# Side-chain replacements in an antibody Fv against a bacterial S4 domain protein

The target is a bacterial RNA-binding S4 domain-containing protein.

Target sequence: MSNVTAPGSVRVDSWIWAVRVLKTRSAATAASKAGHVRVNDERAKAAQPVRIGDEVRVRTGEGERILIVRRLIVKRVSAPVAAECFEDLTPPPPPREERVLTAVRDRGAGRPTKKDRRDIDRLLGEHPGP

Starting Fv, with heavy (HC) and light (LC) chains each numbered sequentially: VH: EVQLVQSGAEVKKPGSSVKVSCKASGGTFSKYFISWVRQAPGQGLEWMGVILLILGFINYAQKFQGRVTITADESTSTAYMELSSLRSEDTAVYYCARSPEPLGHPNPAYWGQGTLVTVSS VL: NFMLTQPHSVSESPGKTVTISCTRSSGSIDPEPVQWYQQRPGSAPTTVIYENNKRPSGVPDRFSGSIDSSSNSASLTISGLKTEDEADYYCQSQGENGLYAVFGGGTKLTVL

This is the structural model for those sequences.
Amino acid sequence: MSNVTAPGSVRVDSWIWAVRVLKTRSAATAASKAGHVRVNDERAKAAQPVRIGDEVRVRTGEGERILIVRRLIVKRVSAPVAAECFEDLTPPPPPREERVLTAVRDRGAGRPTKKDRRDIDRLLGEHPGP
Amino acid sequence: EVQLVQSGAEVKKPGSSVKVSCKASGGTFSKYFISWVRQAPGQGLEWMGVILLILGFINYAQKFQGRVTITADESTSTAYMELSSLRSEDTAVYYCARSPEPLGHPNPAYWGQGTLVTVSS
Amino acid sequence: NFMLTQPHSVSESPGKTVTISCTRSSGSIDPEPVQWYQQRPGSAPTTVIYENNKRPSGVPDRFSGSIDSSSNSASLTISGLKTEDEADYYCQSQGENGLYAVFGGGTKLTVL
């Protein structure tokens, strides 16, 4: 049996690493510093404490994870144990066939402008927004 | 103070099954991962599977899927590994191992003494 | 899915230092903790390092572990070698999502 008293809060960067949202502690710290982590709908610093019942949102390259804290852990655990530490509210990703690809210019159109390229990149939707 | 005591050595014929037991001491074992690892003569350690009884979680190495069954009985603090359709290459020492902490990760930390299973015709 | 590669054997004199490498073939070694086991002839394995660099109670501080992300490897270092350190040594890490264990092939340490 562990003799360690359970904490009342844990740093958000430690928690998202411990429950396997991000693979390394340094990646979790970097995501927090880059503004990819929110706690209860507010941008969170890496050291931001989280408590049971808090909503944690983490934007990753694969989309946004939305988790309700169920257990406060400080060490990284296996996936089946991690699943017991949160309630996962992340919506399922959309099916791939629903994506719209490419704007096509006709023969007489000039080169795409910088704005056109940004618009095309946005339409391809690699990162869902808030 | 953690002790894992395994059942005794067995000699089996090809095509039969073997069931090895692993009795844990030192309190409630259902909160810990129990892993099964075997070692053929002169060979390295080979992971077979794992159970975490309190969550009902079981996972098997792909090589043994369909031939291995891992179970546990909380009332006796005993885990079991049954390997069916035995072949001569299944001759090995079979170990159980417990993880270091409850509900953590499954890394083996405390090992049983091993059970030699010899498969010969 | 991935392999952990160790040298087949190493040898060194009593009192000296030896380092045993454990290189991961695919994926980063960093996300999952590495364990090291000692196995003397005829005996079950025992843990000498867990969680990369921690020693269980009773393991002397001349045993140390480390991770090198640039070479994608773990190392076990044994200083002040003693004849009782002669054994096989295995590294171990976890596979996908921490769901299965992978052992290195083992290293036979001879103390001459």
């Amino acid at each position: 049996m562990s003799n360690v008293t359970a904490p009342g809060s844990v740093r958000v960067d430690s928690w998202i690493w411990a429950v396997r949202v991000l693979k390394t502690r340094s990646a979790a710290t970097a995501a927090s510093k880059a503004g990819h982590v929110r706690v209860n709908d507010e941008r969170a610093k890496a050291a931001q404490p989280v408590r049971i019942g808090d909503e944690v949102r983490v934007r990753t390259g694969e989309g946004e994870r939305i988790l309700i804290v169920r257990r406060l852990i400080v060490k990284r655990v296996s996936a089946p144990v991690a699943a017991e530490c949160f309630e996962d509210l992340t919506p399922p990703p959309p099916p791939r066939e629903e994506r719209v690809l490419t704007a096509v210019r006709d023969r007489g159109a000039g080169r795409p402008t910088k704005k056109d390229r940004r618009d095309i990149d946005r339409l391809l939707g690699e990162h869902p927004g808030p | 103070e953690v002790q894992l005591v395994q059942s005794g050595a067995e000699v089996k014929k090809p095509g039969s099954s073997v069931k090895v037991s692993c009795k844990a001491s030192g309190g409630t074992f259902s909160k810990y991962f129990i892993s099964w690892v075997r070692q053929a003569p002169g060979q390295g350690l080979e992971w077979m599977g794992v159970i975490l009884l309190i969550l009902g979680f079981i996972n098997y190495a792909q090589k043994f899927q369909g031939r291995v069954t891992i179970t546990a009985d909380e009332s006796t603090s005993t885990a079991y590994m049954e390997l069916s359709s035995l072949r001569s290459e299944d001759t090995a020492v079979y170990y159980c191992a417990r993880s270091p902490e409850p509900l953590g990760h499954p890394n083996p930390a405390y090992w049983g003494q091993g059970t030699l299973v010899t498969v010969s015709s | 899915n991935f392999m952990l590669t160790q040298p087949h054997s190493v040898s060194e004199s009593p009192g000296k230092t030896v380092t045993i490498s454990c290189t991961r073939s695919s994926g980063s070694i960093d996300p999952e903790p590495v364990q090291w086991y000692q196995q003397r002839p005829g005996s079950a394995p025992t843990t000498v390092i867990y969680e990369n660099n921690k020693r269980p109670s009773g393991v002397p501080d001349r045993f140390s572990g480390s991770i090198d992300s640039s070479s994608n490897s773990a190392s076990l270092t044994i200083s002040g070698l003693k004849t009782e350190d002669e054994a096989d040594y295995y590294c171990q890490s976890q596979g996908e999502n921490g769901l299965y264990a992978v052992f290195g092939g083992g290293t036979k340490l001879t103390v001459l």

All structures and binding changes here are computed predictions, not measurements.

## Step 1: LC Gly98 to Arg

With Arg at this CDR-L3 position, the Fv is expected to be a much weaker binder. Gly98 only grazes target Arg20 and Ser78, and the variant cannot be placed reliably. A long, positive side chain probably fits poorly so close to Arg20.

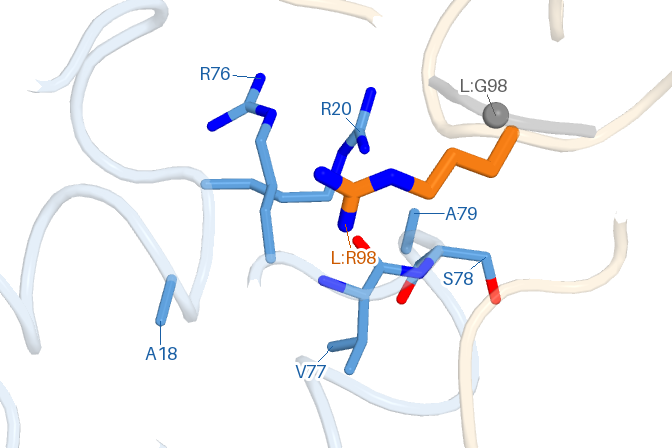
LC Gly98 to Arg, overlaid on the earlier pose near target Arg20 and Ser78, with the old residue gray, the new orange and the target blue. The close-ups each come from a single predicted structure, whose polar contacts are dashed; the description keeps to bonds found in a majority of the models.

## Step 2: HC Glu101 to Ala

This CDR-H3 replacement is expected to give a much weaker binder. Glu101 forms a salt bridge with target Lys75, which alanine cannot supply, and no dependable binding mode emerges for the variant. The charge pair likely helps anchor the loop.

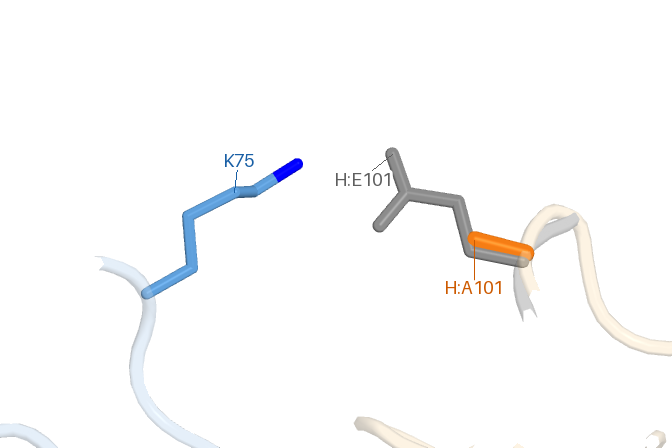
HC Glu101 to Ala, overlaid on the earlier pose beside target Lys75.

## Step 3: HC Tyr32 to Ile

A much weaker binder is expected from Ile at this CDR-H1 site. Tyr32 has no consistent target contact, yet the complex becomes uncertain without it. The contacts do not explain this, though the ring may support the neighbouring loops.

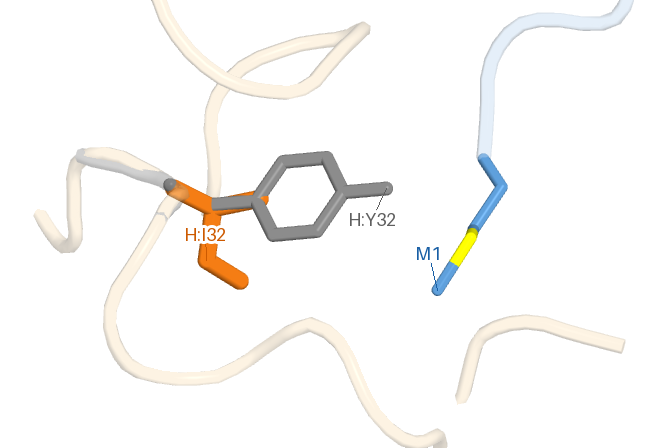
HC Tyr32 to Ile, overlaid on the earlier pose near target Met1.

## Step 4: HC His105 to Asn

The Fv with Asn here in CDR-H3 is expected to be a stronger binder, and becomes the working design. His105 merely brushes target Arg76 and Ser78, whereas Asn hydrogen-bonds to their backbone and rests against Val77. The smaller amide seems to have the reach and geometry to meet this stretch of main chain.

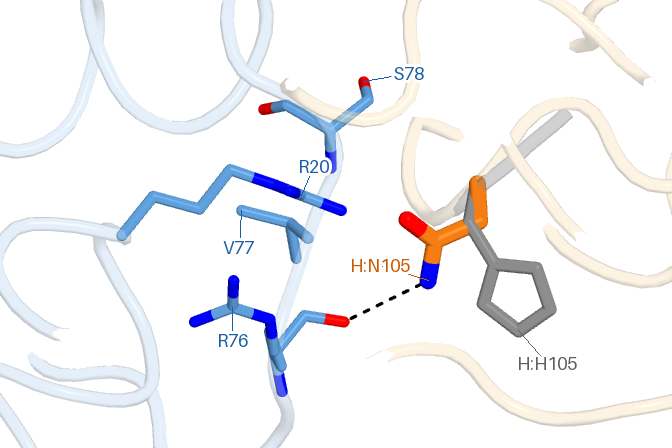
HC His105 to Asn beside target Arg76, Val77 and Ser78, with the old binder overlaid on the new pose.

## Step 5: LC Gln94 to Leu

Leu at this CDR-L3 position is expected to make a much stronger binder, and is carried forward. Gln94 has no stable contact with the target, and Leu only skims target Arg20, but HC Asn105 now hydrogen-bonds to that arginine. The benefit may be indirect, with the nonpolar side chain helping to settle Arg20 against CDR-H3.

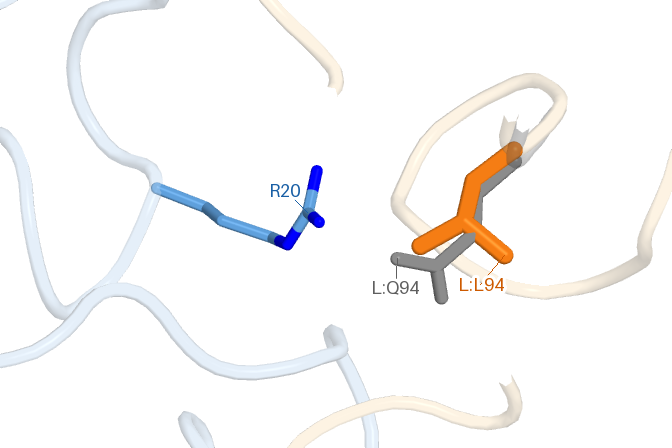
LC Gln94 to Leu beside target Arg20.

## Step 6: HC Asn105 to Tyr

The Tyr variant is expected to be a weaker binder, so Asn stays in CDR-H3. Tyr keeps a hydrogen bond to target Arg20 and lies along Arg76, Val77 and Ser78, but gives up the bonds to their backbone. Since His also lacks these, main-chain recognition seems worth more here than a ring's surface.

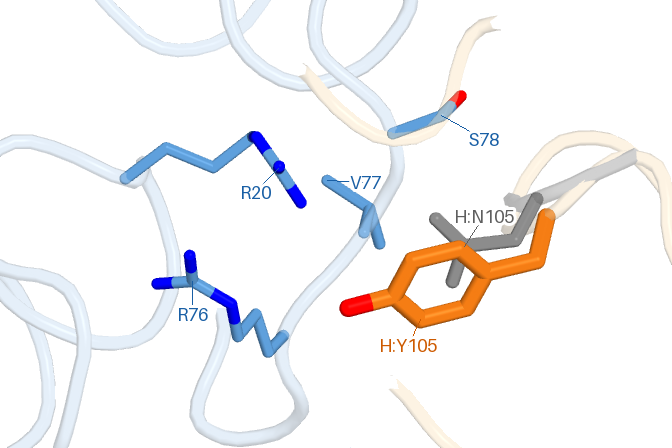
HC Asn105 to Tyr near target Arg20 and Arg76 to Ser78, with the old binder overlaid on the new pose.

## Step 7: HC Phe33 to Thr

Putting Thr at this CDR-H1 position is expected to yield a much weaker binder. Phe33 sits against target Val81, and with Thr the Fv has no well-defined placement. A short, partly polar side chain probably cannot cover the valine as the ring does.

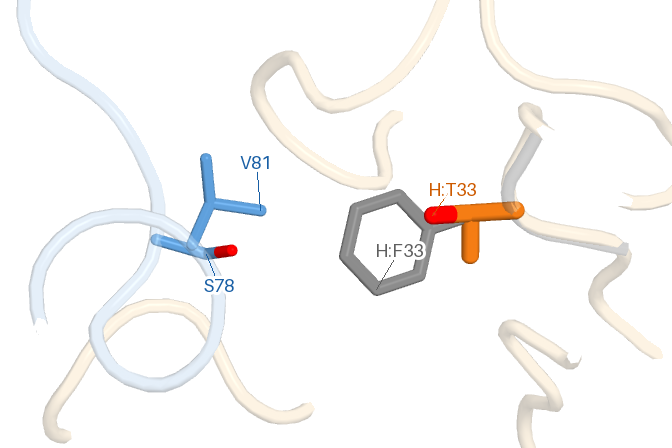
HC Phe33 to Thr, overlaid on the earlier pose near target Ser78 and Val81.

## Step 8: HC Phe33 to Gly

With Gly at the same site, a much weaker binder is expected. No side chain remains to meet target Val81, and the docking is uncertain. Added flexibility may contribute, but lost hydrophobic contact would account for both Gly and Thr.

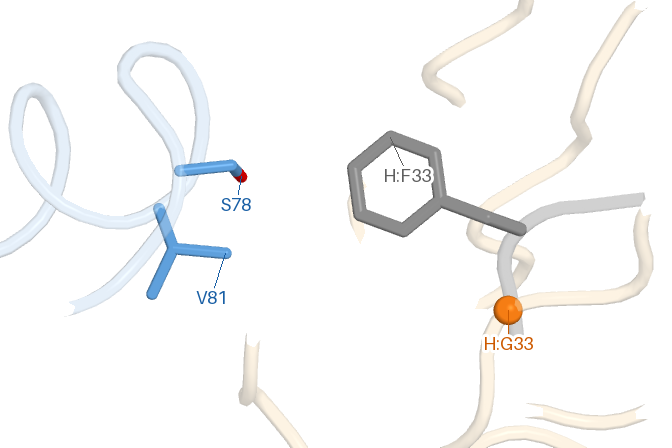
HC Phe33 to Gly near target Ser78 and Val81.

## Step 9: HC Phe57 to Ile

This CDR-H2 variant is expected to be a much weaker binder. Both side chains lean on target Pro80, but the Fv shifts with Ile. Aromatic faces pair well with proline rings, so flat shape may matter here beyond hydrophobicity alone.

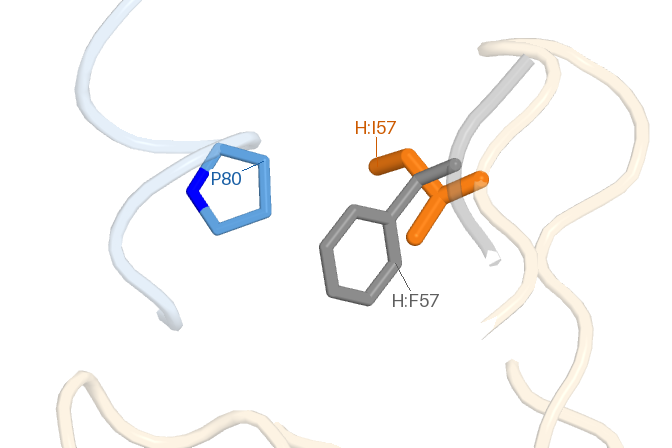
HC Phe57 to Ile beside target Pro80.

## Step 10: HC Phe33 to Ser

Ser at this CDR-H1 site is expected to give a much weaker binder. The ring that covers target Val81 is gone, and no trustworthy arrangement results. Thr, Gly and Ser together suggest a need for nonpolar bulk, and the working design keeps Phe.

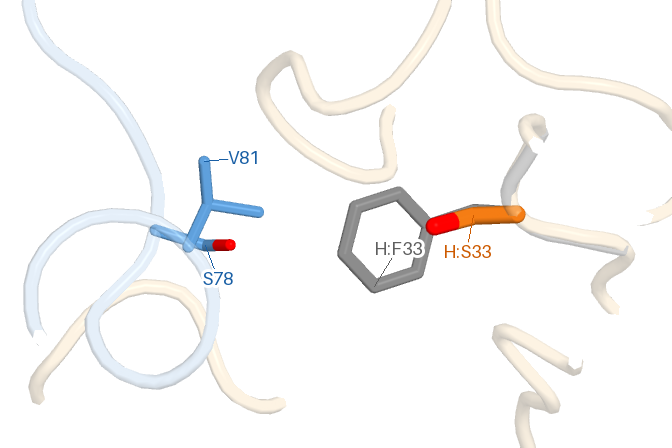
HC Phe33 to Ser, overlaid on the earlier pose near target Ser78 and Val81.

## Step 11: HC Lys31 to Trp

The Fv carrying Trp here in CDR-H1 is expected to be a much weaker binder. Lys31 makes glancing contact with target Leu123, while the variant cannot be positioned with confidence. The indole may be too bulky, and it removes a positive charge near target Asp119.

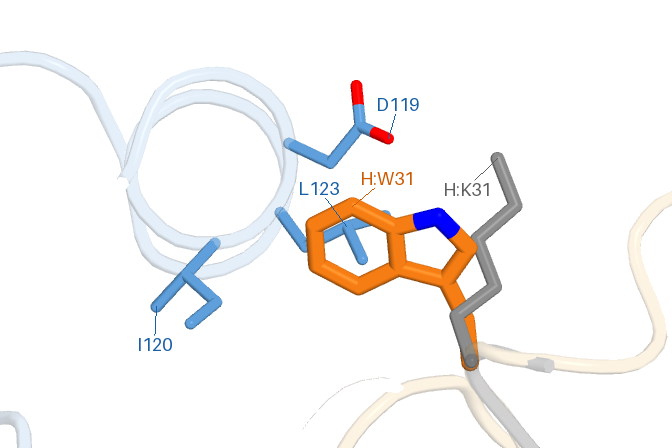
HC Lys31 to Trp, overlaid on the earlier pose near target Asp119, Ile120 and Leu123.

## Step 12: LC Pro31 to Glu

A stronger binder is expected from this CDR-L1 replacement, which joins the working design. Pro and Glu both rest against target Lys23, so the contacts leave the gain unexplained. A negative charge plausibly suits the lysine's neighbourhood, although no salt bridge appears.

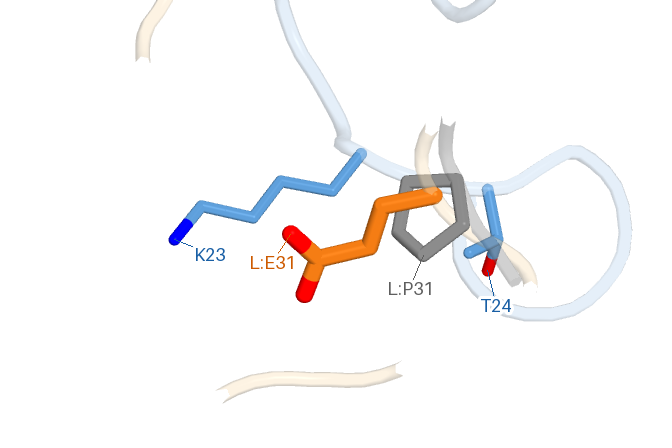
LC Pro31 to Glu near target Lys23 and Thr24, with the old binder overlaid on the new pose.

## Step 13: HC Asn59 to Asp

With Asp at this CDR-H2 position, the Fv is expected to be a much weaker binder. Asn59 lightly touches target Thr102, Ala103 and Val104; Asp has no persistent contact, and the Fv sits differently. The side chains are nearly the same size, which points to the new charge or the lost hydrogen-bond donor.

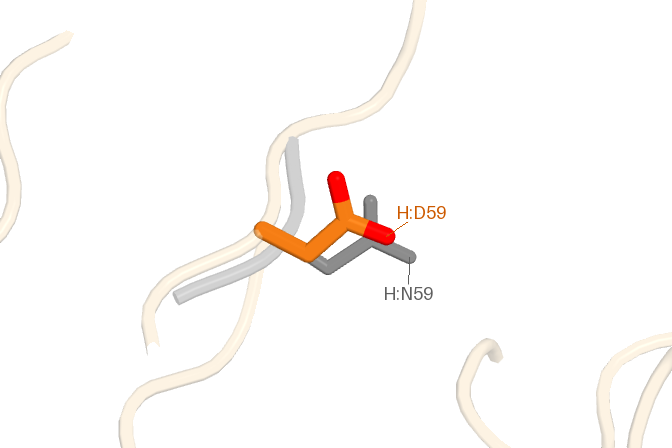
HC Asn59 to Asp, with the old binder overlaid on the new pose and no target residue close enough to draw.

## Step 14: HC Asn59 to Phe

Phe at the same position is expected to make a weaker binder, so Asn remains. The ring makes fuller contact with target Ala103, Val104 and Arg105, but HC Ile58 loses its backbone pairing with Val104, and HC Gly104 loses a hydrogen bond to target Ser78. Accommodating the ring may disturb the fit elsewhere.

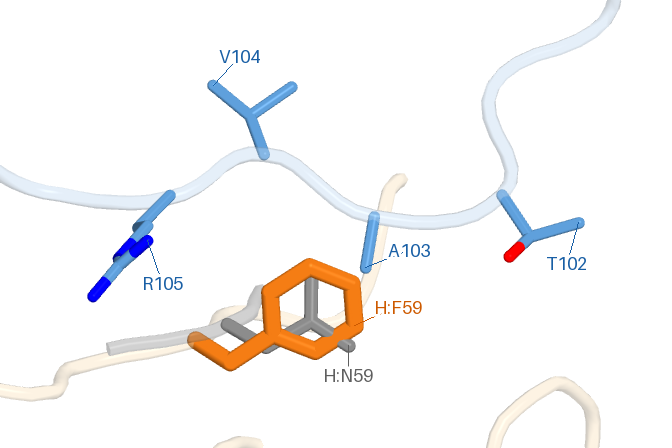
HC Asn59 to Phe beside target Thr102, Ala103, Val104 and Arg105.

## Step 15: HC Gly104 to Phe

This CDR-H3 replacement is expected to produce a much weaker binder. Phe retains glycine's backbone hydrogen bonds to target Ser78 and adds contact with Lys75, Val77 and Leu124, so the contacts offer no clear cause. Crowding, or strain in a backbone conformation suited to glycine, is possible.

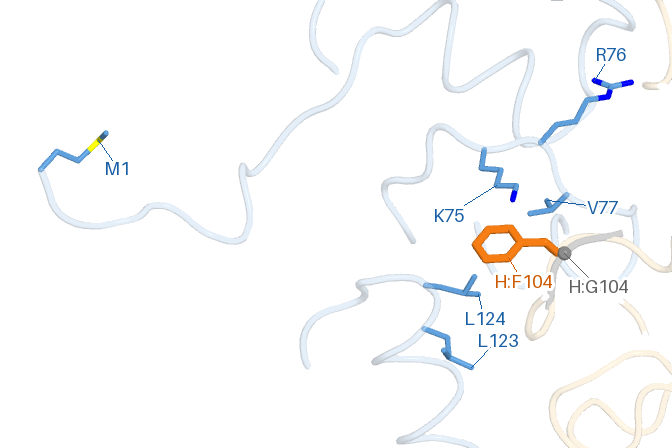
HC Gly104 to Phe among target Lys75, Val77 and Leu124.

## Step 16: HC Gly56 to Ala

Ala here in CDR-H2 is expected to give a comparable binder, and the working design keeps Gly. The backbone hydrogen bond to target Asp106 gives way to contact with Ala109 and Gly110, while HC Ile58 loses its bond to target Val104. The gains and losses appear to cancel.

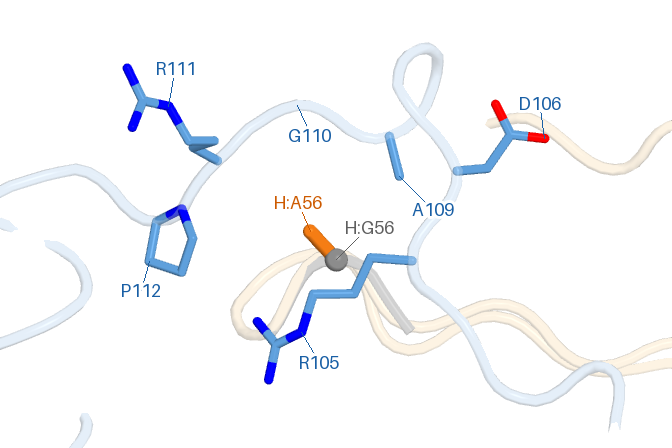
HC Gly56 to Ala near target Asp106, Ala109 and Gly110.

## Step 17: HC Leu55 to Lys

The Fv with Lys at this CDR-H2 site is expected to be a weaker binder. Leu55 nestles against target Val81, Glu84 and Ile120; Lys forms a salt bridge with Glu84 but leaves the hydrophobic pair. The Fv shifts, gaining LC contacts with target Trp17, Thr24 and Arg76, while HC Lys31 and Ile54 lose contact with target Asp119 and Asp116, respectively. The new interactions apparently do not repay the lost packing.

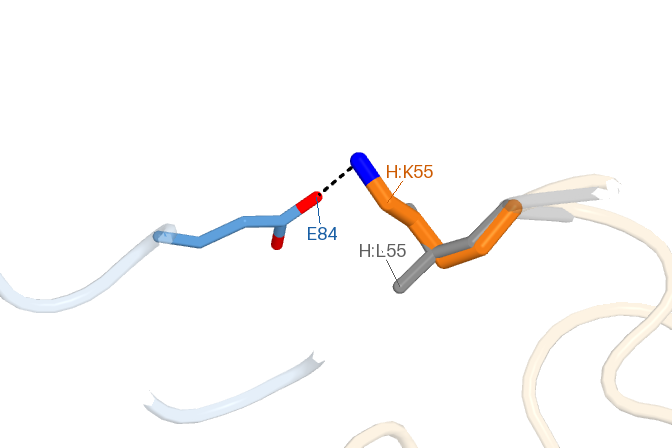
HC Leu55 to Lys beside target Glu84, with the old binder overlaid on the new pose.

## The final design: HC His105 to Asn, LC Gln94 to Leu and LC Pro31 to Glu

The best design overall is the working design from step 12, which carries these three replacements and is expected to be a much stronger binder than the start. Its interface is predicted with confidence.

Final sequence: VH: EVQLVQSGAEVKKPGSSVKVSCKASGGTFSKYFISWVRQAPGQGLEWMGVILLILGFINYAQKFQGRVTITADESTSTAYMELSSLRSEDTAVYYCARSPEPLGNPNPAYWGQGTLVTVSS VL: NFMLTQPHSVSESPGKTVTISCTRSSGSIDEEPVQWYQQRPGSAPTTVIYENNKRPSGVPDRFSGSIDSSSNSASLTISGLKTEDEADYYCQSLGENGLYAVFGGGTKLTVL

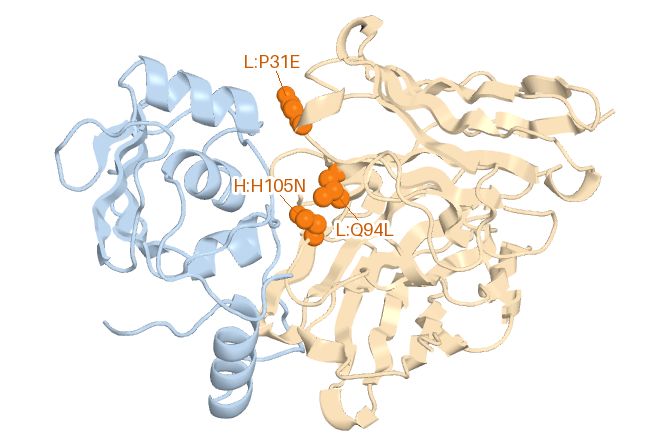
The final complex, with the target pale blue, the binder pale orange and the side chains that differ from the start as orange spheres.

## What this target wants from a binder

Around target Arg20 and Lys75 to Ser78, the predictions favor acidic partners and compact hydrogen-bonding residues. HC Glu101 pairs with Lys75, and LC Glu32, untested here, with Arg20 and Arg76. HC Gly104 and Asn105 engage the target backbone. Nearby, nonpolar Leu is preferred to Gln at LC 94, and Glu to Pro at LC 31, beside target Lys23.

Around target Pro80, Val81 and Ile120, they favor well-shaped hydrophobic side chains: aromatic rings at HC 33 and 57, and leucine at HC 55. HC Leu103, also untested, extends this patch to target Leu123 and Leu124.

The predictions argue against shrinking HC Phe33, charging HC Leu55, or putting large side chains at HC Gly104 or LC Gly98, although HC Gly56 tolerates Ala. They also favor keeping HC Tyr32, Asn59 and Lys31, the last of which forms a salt bridge with target Asp119 in the final model. Sparse contact does not make a position free to change, and the extra contact from rings at HC 59, 104 or 105 comes with weaker predicted binding.